# Reshaping a minibinder against a RelE/ParE family toxin

The target is a type II toxin-antitoxin system RelE/ParE family toxin from an unclassified Butyrivibrio.

Target sequence: MDNYQIVMTPRARFELEEAFVAILELSASLDIAENYIDSIKNAVDQLSAFPKRGRIRERGEFAGKGYREIYIKEYTVIYRINEQALQIQIVAIKPSSIK

Starting minibinder: MSEKEKAERLLEIAQEFLNNAKENLAAGGDRISPEEREEQYEALAERLEKVRRNEGVTAAEVAELAKEMLESNRKFVQ

Co-folded model of the target and the binder:
Amino acid sequence: MDNYQIVMTPRARFELEEAFVAILELSASLDIAENYIDSIKNAVDQLSAFPKRGRIRERGEFAGKGYREIYIKEYTVIYRINEQALQIQIVAIKPSSIK
Amino acid sequence: MSEKEKAERLLEIAQEFLNNAKENLAAGGDRISPEEREEQYEALAERLEKVRRNEGVTAAEVAELAKEMLESNRKFVQ
């Protein structure tokens, strides 16, 4: 069984940082913000063993190009599988309310 | 967590934001010139160092610094 390497684009990394600040502002709690981000990171890490867990993304940005998505809390993680390189490229992490 | 412990943790997080911005500089795929990127990085690093030396800094002030650093870094990823 192949394990896929998780690779985050600069955009996805930045968007995860934005999510941290947003949750920190909303909750006024460093603990809540850190736990929230850890939950997203854990779901992303699980894609290493379950690359096809996310459904094909059919609407909004990245739609119709084979990208997949998973939903974690109130965020959507958008990724693609590079089968030749055995990599999962995380391309965006954005609020689920945003297409 | 005490107020001081929160401030220290947030300083670590701000440092991670700065390190990520530096890695984006090395990657070279930005919308601003290499010189402007280096100037922005150095300004943020200097500001973070000044905040580290300030024994009276609050967690709220460090959180605001972290937010400002992200806003400045947005040009590196968009």

All structures and changes in binding described here are computed predictions, and none has been confirmed by measurement.

## Step 1: F17Q

F17, in the binder's first helix, rests against the target's E17 and V21. With glutamine in its place, predicted binding is greatly reduced, and the binder has no reliable placement on the target. The ring probably covers V21 and the carbon stem of E17 in a way that a slimmer, polar side chain cannot.

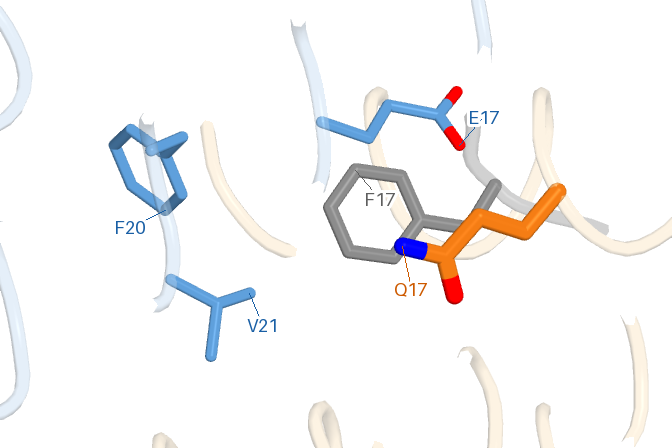
F17Q beside the target's E17, F20 and V21, with the old side chain in gray, the new one in orange and target residues in blue. The close-ups each come from a single predicted structure, whose polar contacts are dashed; the text counts only contacts that most of the models share.

## Step 2: E16R, E23T and R74K

In the binder's first helix, E16 grazes the target's E17, and E23 forms a salt bridge with the target's R13. In the third helix, R74 lies against the target's F14 and pairs with its E18. The modelled interface deteriorates sharply, leaving no trustworthy arrangement to inspect. Threonine cannot keep the R13 salt bridge, and lysine lacks arginine's flat tip, but the effects cannot be separated.

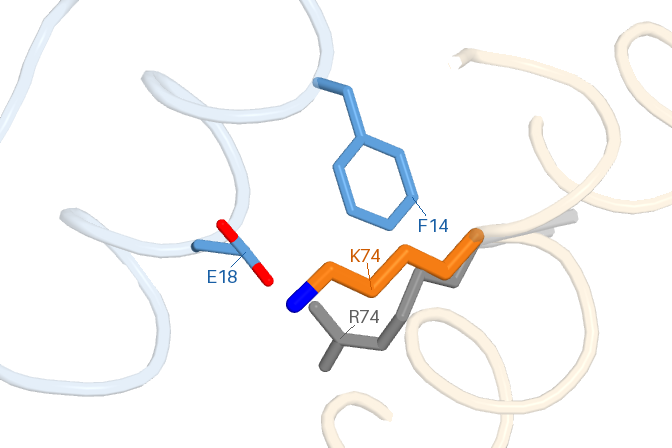
R74K with the target's F14 and E18.

## Step 3: L10S

The binder's L10, in the first helix, nestles against the target's F20 and L30. The serine variant is a far poorer predicted binder, and its position is uncertain. Small and polar, serine likely leaves this hydrophobic patch uncovered.

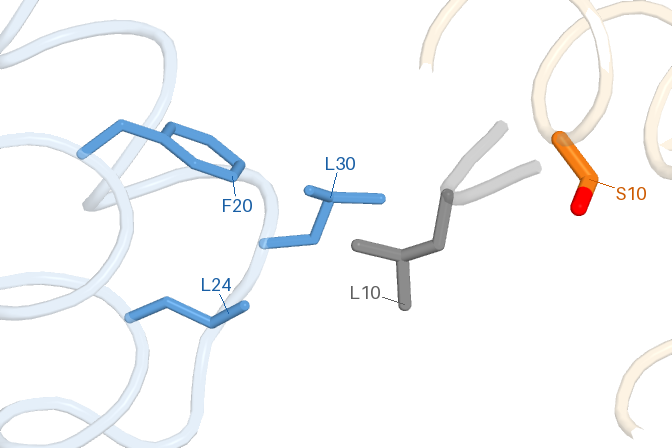
L10S, laid onto the earlier design's pose, with the target's F20, L24 and L30.

## Step 4: E16T, A63R and R74F

The binder's E16 and third-helix A63 only brush the target, at E17 and L24 respectively, while R74 meets the target's F14 and E18. Predicted affinity is much lower, with no dependable model of the complex. Losing the salt bridge to E18 could be responsible, as could placing a long, charged side chain near the target's L24.

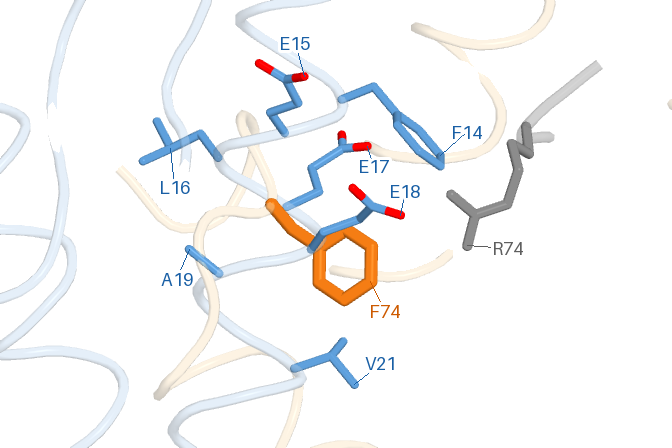
R74F, laid onto the earlier design's pose, near the target's F14, E17, E18 and V21.

## Step 5: A63W

Here the binder's A63, with its faint contact to the target's L24, changes alone. Predicted binding is reduced. Tryptophan reaches the target's F20, V21 and L24, and the first helix gains contacts with the target's L30, D31 and E17. However, the binder's L10 loses the target's F20, and its K67 no longer lies against the target's E25. The bulky ring seems to make room by disturbing an existing fit.

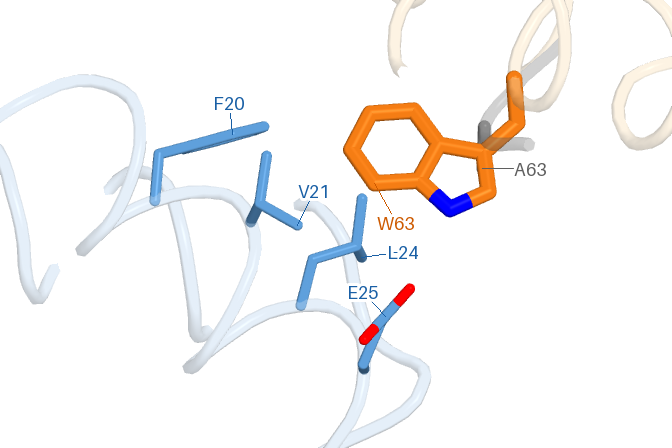
A63W with the target's F20, V21, L24 and E25.

## Step 6: R9M

R9, in the binder's first helix, runs alongside the target's L30 and E34 and forms a salt bridge with the latter. Methionine makes the modelled interface deteriorate severely, and no convincing complex emerges. It is long and flexible like arginine but uncharged, which suggests that the pairing with E34 matters.

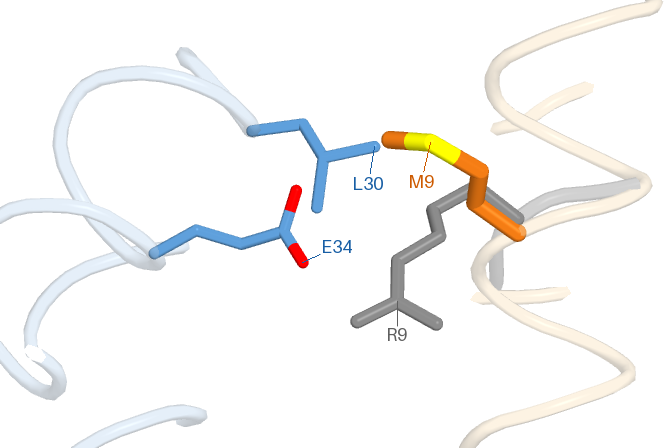
R9M, laid onto the earlier design's pose, with the target's L30 and E34.

## Step 7: I13V and L70Y

The binder's I13, in the first helix, touches the target's F20. Its L70, in the third, sits among the target's F14, E17, E18 and V21. The pair of replacements gives a much poorer predicted binder with no settled placement. Valine may fall short of F20, tyrosine may crowd leucine's space, or both.

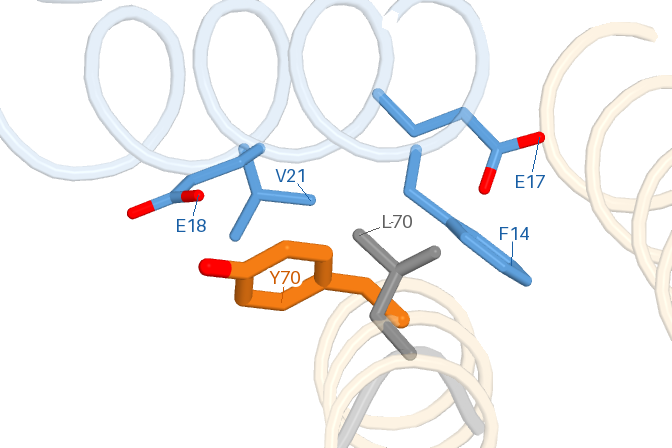
L70Y among the target's F14, E17, E18 and V21.

## Step 8: N24Y and E68D

N24, in the binder's first helix, just skims the target's P10 and R13, while E68 in the third helix makes no lasting contact. The modelled interface improves, and this design becomes the running best.

Y24 lies against the target's P10, R13, F14 and E17, with hydrogen bonds to E17 and the backbone of F14. D68 stays clear of the target. The tyrosine is therefore the likelier cause, offering a broad ring and a polar tip, although the two replacements are not tested separately.

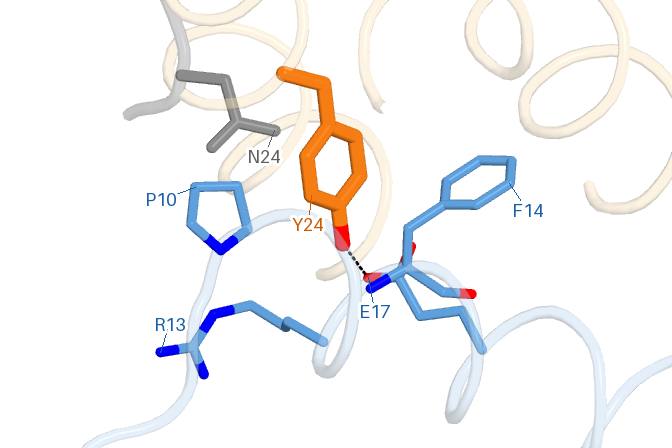
N24Y with the target's P10, R13, F14 and E17.

## Step 9: R9Y

Tyrosine now replaces the binder's R9, which contacts the target's L30 and pairs with its E34. Predicted affinity is far lower than for the running best. Y9 touches both residues and adds the target's F20, while the binder's V77 picks up the target's R11, but the salt bridge is gone. As with methionine, the missing charge is the likely problem.

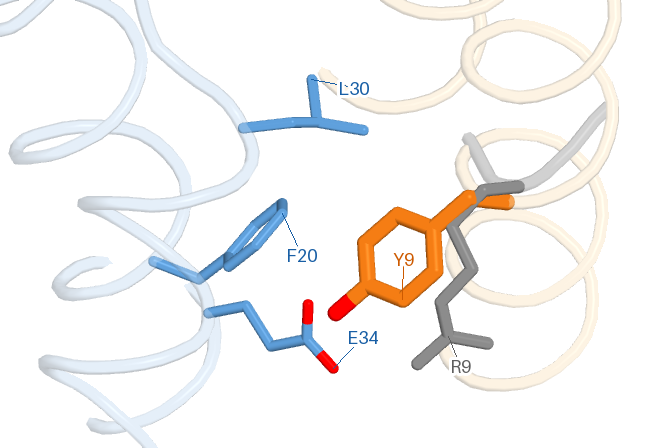
R9Y with the target's F20, L30 and E34.

## Step 10: F17Q, Y24W and A27S

All these replacements fall in the binder's first helix. F17 covers the target's E17 and V21, Y24 spans its P10, R13, F14 and E17, and A27 touches its P10. Predicted binding is heavily reduced, and the model cannot place the binder with confidence. F17Q alone did comparable damage in step 1, so little can be learned about the other two.

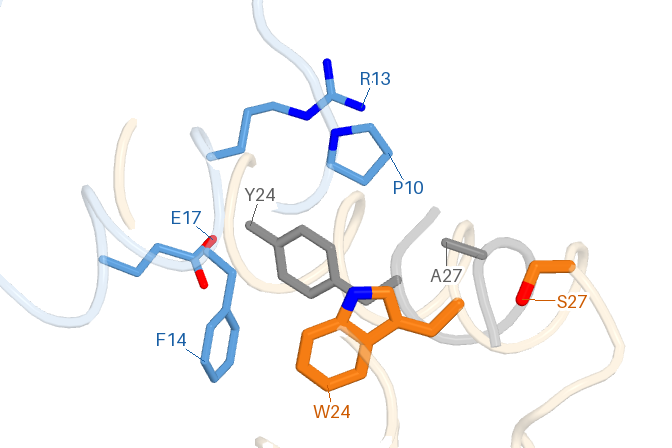
Y24W and A27S with the target's P10, R13, F14 and E17.

## Step 11: Y24E

The binder's Y24, hydrogen-bonded to the target's E17 and F14 backbone, becomes glutamate. The result is a far poorer predicted binder. E24 keeps only the contact with the target's P10 and loses both hydrogen bonds. It lacks the ring and may also be repelled by the target's E17, which supports the idea that tyrosine suits this site.

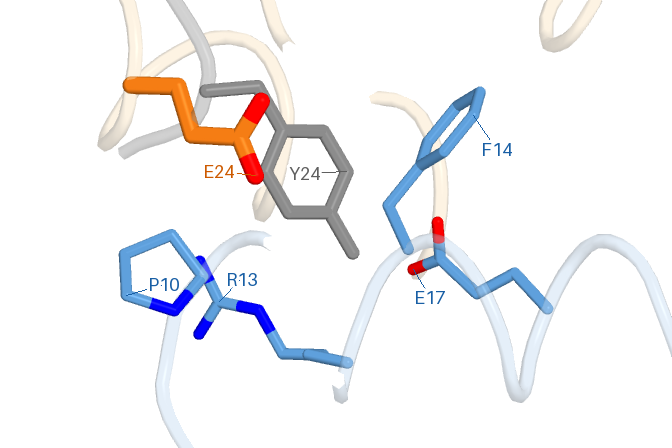
Y24E with the target's P10, R13, F14 and E17.

## Step 12: L70R

The binder's L70 is surrounded by the target's F14, E17, E18 and V21. With arginine there, the modelled interface deteriorates drastically, and no reliable complex is found. Despite the neighbouring glutamates, the site appears to prefer a compact hydrophobic side chain that fits against F14 and the glutamates' carbon stems.

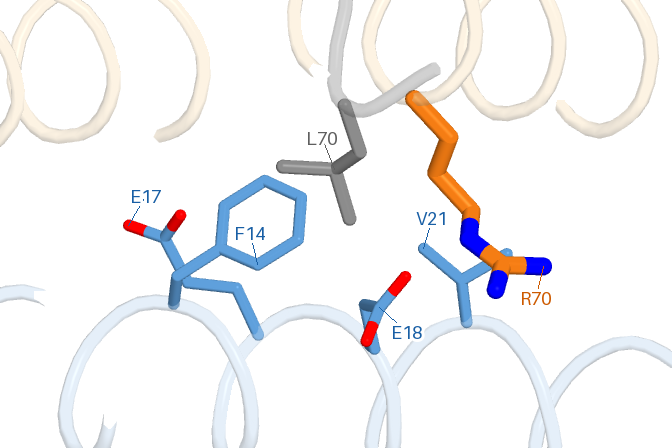
L70R, laid onto the earlier design's pose, with the target's F14, E17, E18 and V21.

## Step 13: N20H

N20, in the binder's first helix, leans on the target's R13 and hydrogen-bonds to its E17. Predicted affinity is lower with histidine. H20 keeps both interactions, so the contacts do not explain the drop.

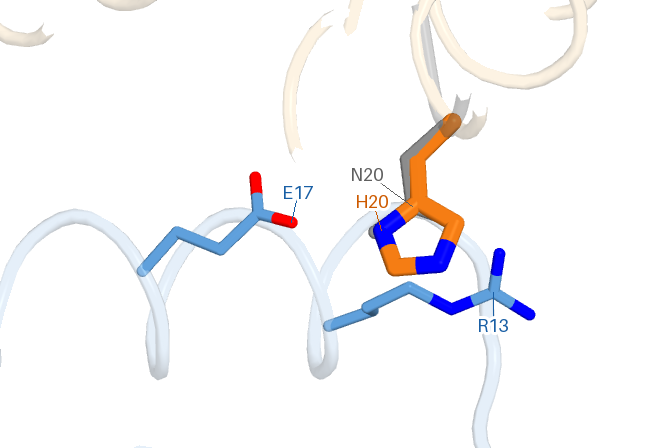
N20H with the target's R13 and E17.

## Step 14: K6Y, R74T and V77T

K6, in the binder's first helix, touches the target's L30. In the third helix, R74 and V77 both meet the target's F14, and R74 also pairs with its E18. Predicted binding is much reduced, and the binder's position is unresolved. The threonines would give up the salt bridge and make the surface facing F14 more polar, though K6Y may contribute too.

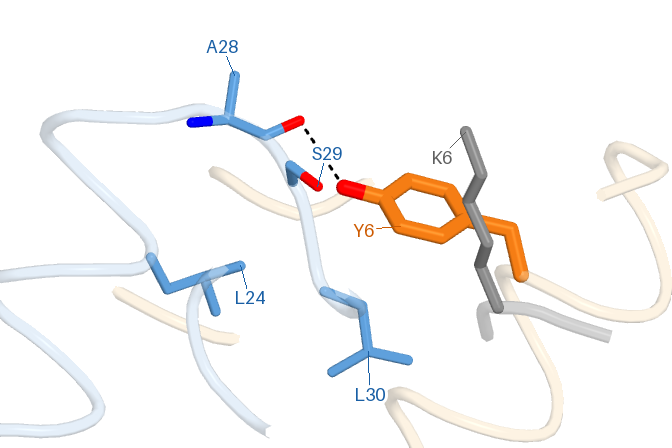
K6Y near the target's L24, A28, S29 and L30.

## Step 15: A26E, G28A and E64Q

The binder's A26 and G28 lie at the end of the first helix and E64 in the third, and none contacts the target consistently. This variant is a better predicted binder and takes over as the running best. The new residues also stay off the target, so contacts offer no explanation. Alanine may steady the helix better than glycine, but no single replacement can be credited.

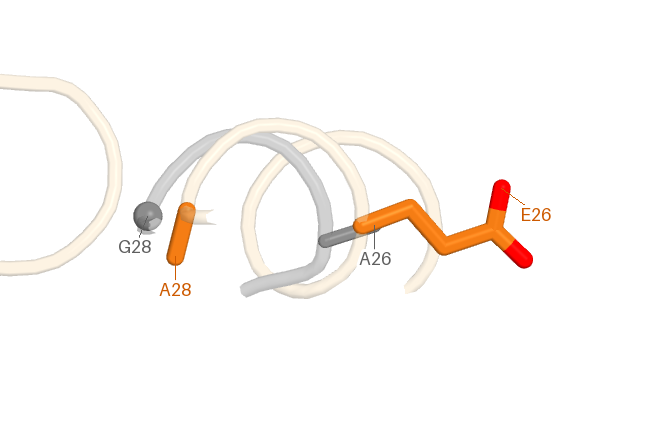
A26E and G28A, with no target residue close enough to be drawn.

## Step 16: Y24H, L70F and V77T

The binder's Y24, L70 and V77 all touch the target's F14, and Y24 also hydrogen-bonds to its backbone and to the target's E17. Predicted affinity is very much lower, without a credible arrangement of the two chains. Histidine has less reach than tyrosine, phenylalanine is bulkier than leucine and threonine is more polar than valine, so any of them could upset the fit.

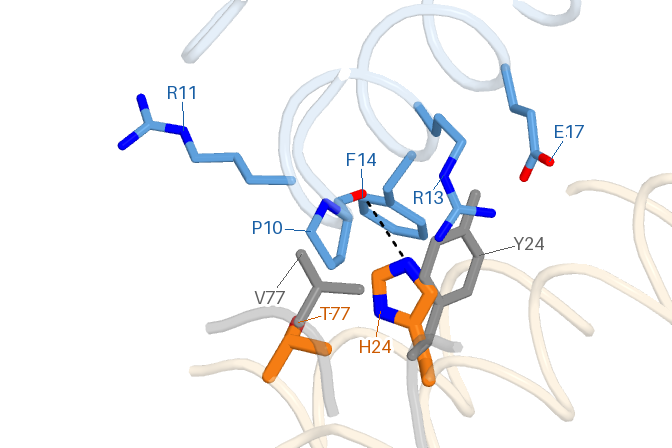
Y24H and V77T with the target's P10, R11, R13, F14 and E17.

## Step 17: R9Y, N20A and E23W

In the binder, R9 pairs with the target's E34, N20 hydrogen-bonds to the target's E17, and E23 touches the target's P10 while pairing with its R13. The modelled interface deteriorates.

Y9 again meets the target's F20, L30 and E34, A20 only grazes its R13 and E17, and W23 spreads over its M8, T9, P10 and R13. Both salt bridges and the hydrogen bond are lost. The drop is milder than for R9Y alone, so tryptophan may partly compensate, but N20A and the newer running best cloud that comparison.

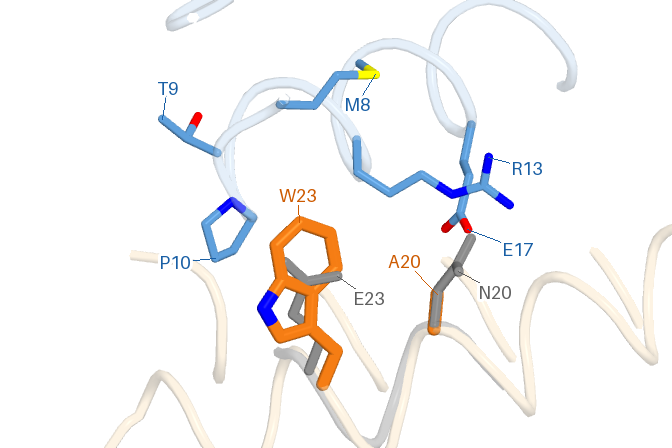
E23W and N20A with the target's M8, T9, P10, R13 and E17.

## Step 18: N73L

N73, in the binder's third helix, rests against the target's F14. With leucine, predicted binding is improved, and the replacement is kept. Yet L73 only brushes F14, and the binder's L70 loses the target's V21, so the contacts do not account for the gain. Leucine's greater preference for helices is one possible reason.

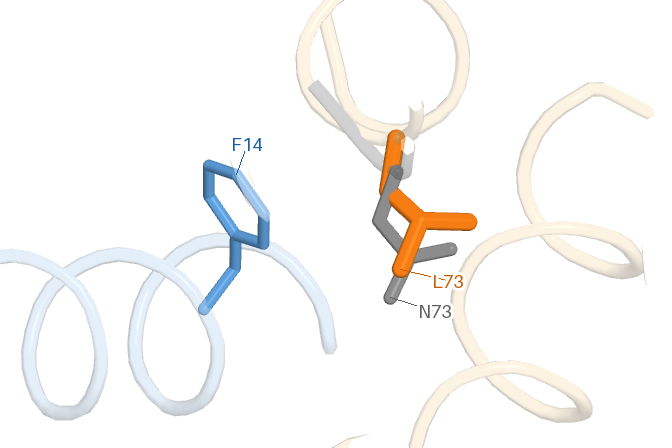
N73L beside the target's F14.

## The final design

The design from step 18 is the best overall, carrying N24Y, A26E, G28A, E64Q, E68D and N73L. It is a far better predicted binder than the starting design, and its interface is modelled with confidence.

Final sequence: MSEKEKAERLLEIAQEFLNNAKEYLEAAGDRISPEEREEQYEALAERLEKVRRNEGVTAAEVAQLAKDMLESLRKFVQ

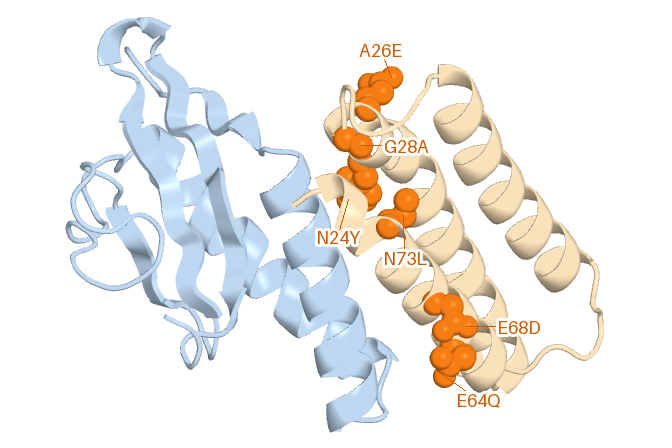
The final complex, with the target in pale blue, the binder in pale orange and side chains that differ from the start as orange spheres.

## What this target wants

The predictions favor hydrophobic cover along the target's helical face, supplied by the binder's first and third helices. The binder's L10 sits on the target's F20 and L30, F17 on its E17 and V21, and L70 on its F14, E17 and E18. Single polar or charged replacements at these positions greatly reduce predicted binding. The binder's I13 and V77 extend the cover to the target's F20 and F14, though neither is tested alone.

Specific polar partners are favored too: arginine at binder position 9 for the target's E34, tyrosine at 24 for the stretch from the target's P10 to E17, and asparagine at 20 for that same E17. The binder's E23, K67 and R74 pair with the target's R13, E25 and E18 respectively, but their individual worth is untested.

The models argue against glutamate at binder position 24, tryptophan at 63 and trading the charge at 9 for more contact area. They also reward some changes with little or no target contact, including leucine at 73, possibly because these support the binder's own helices.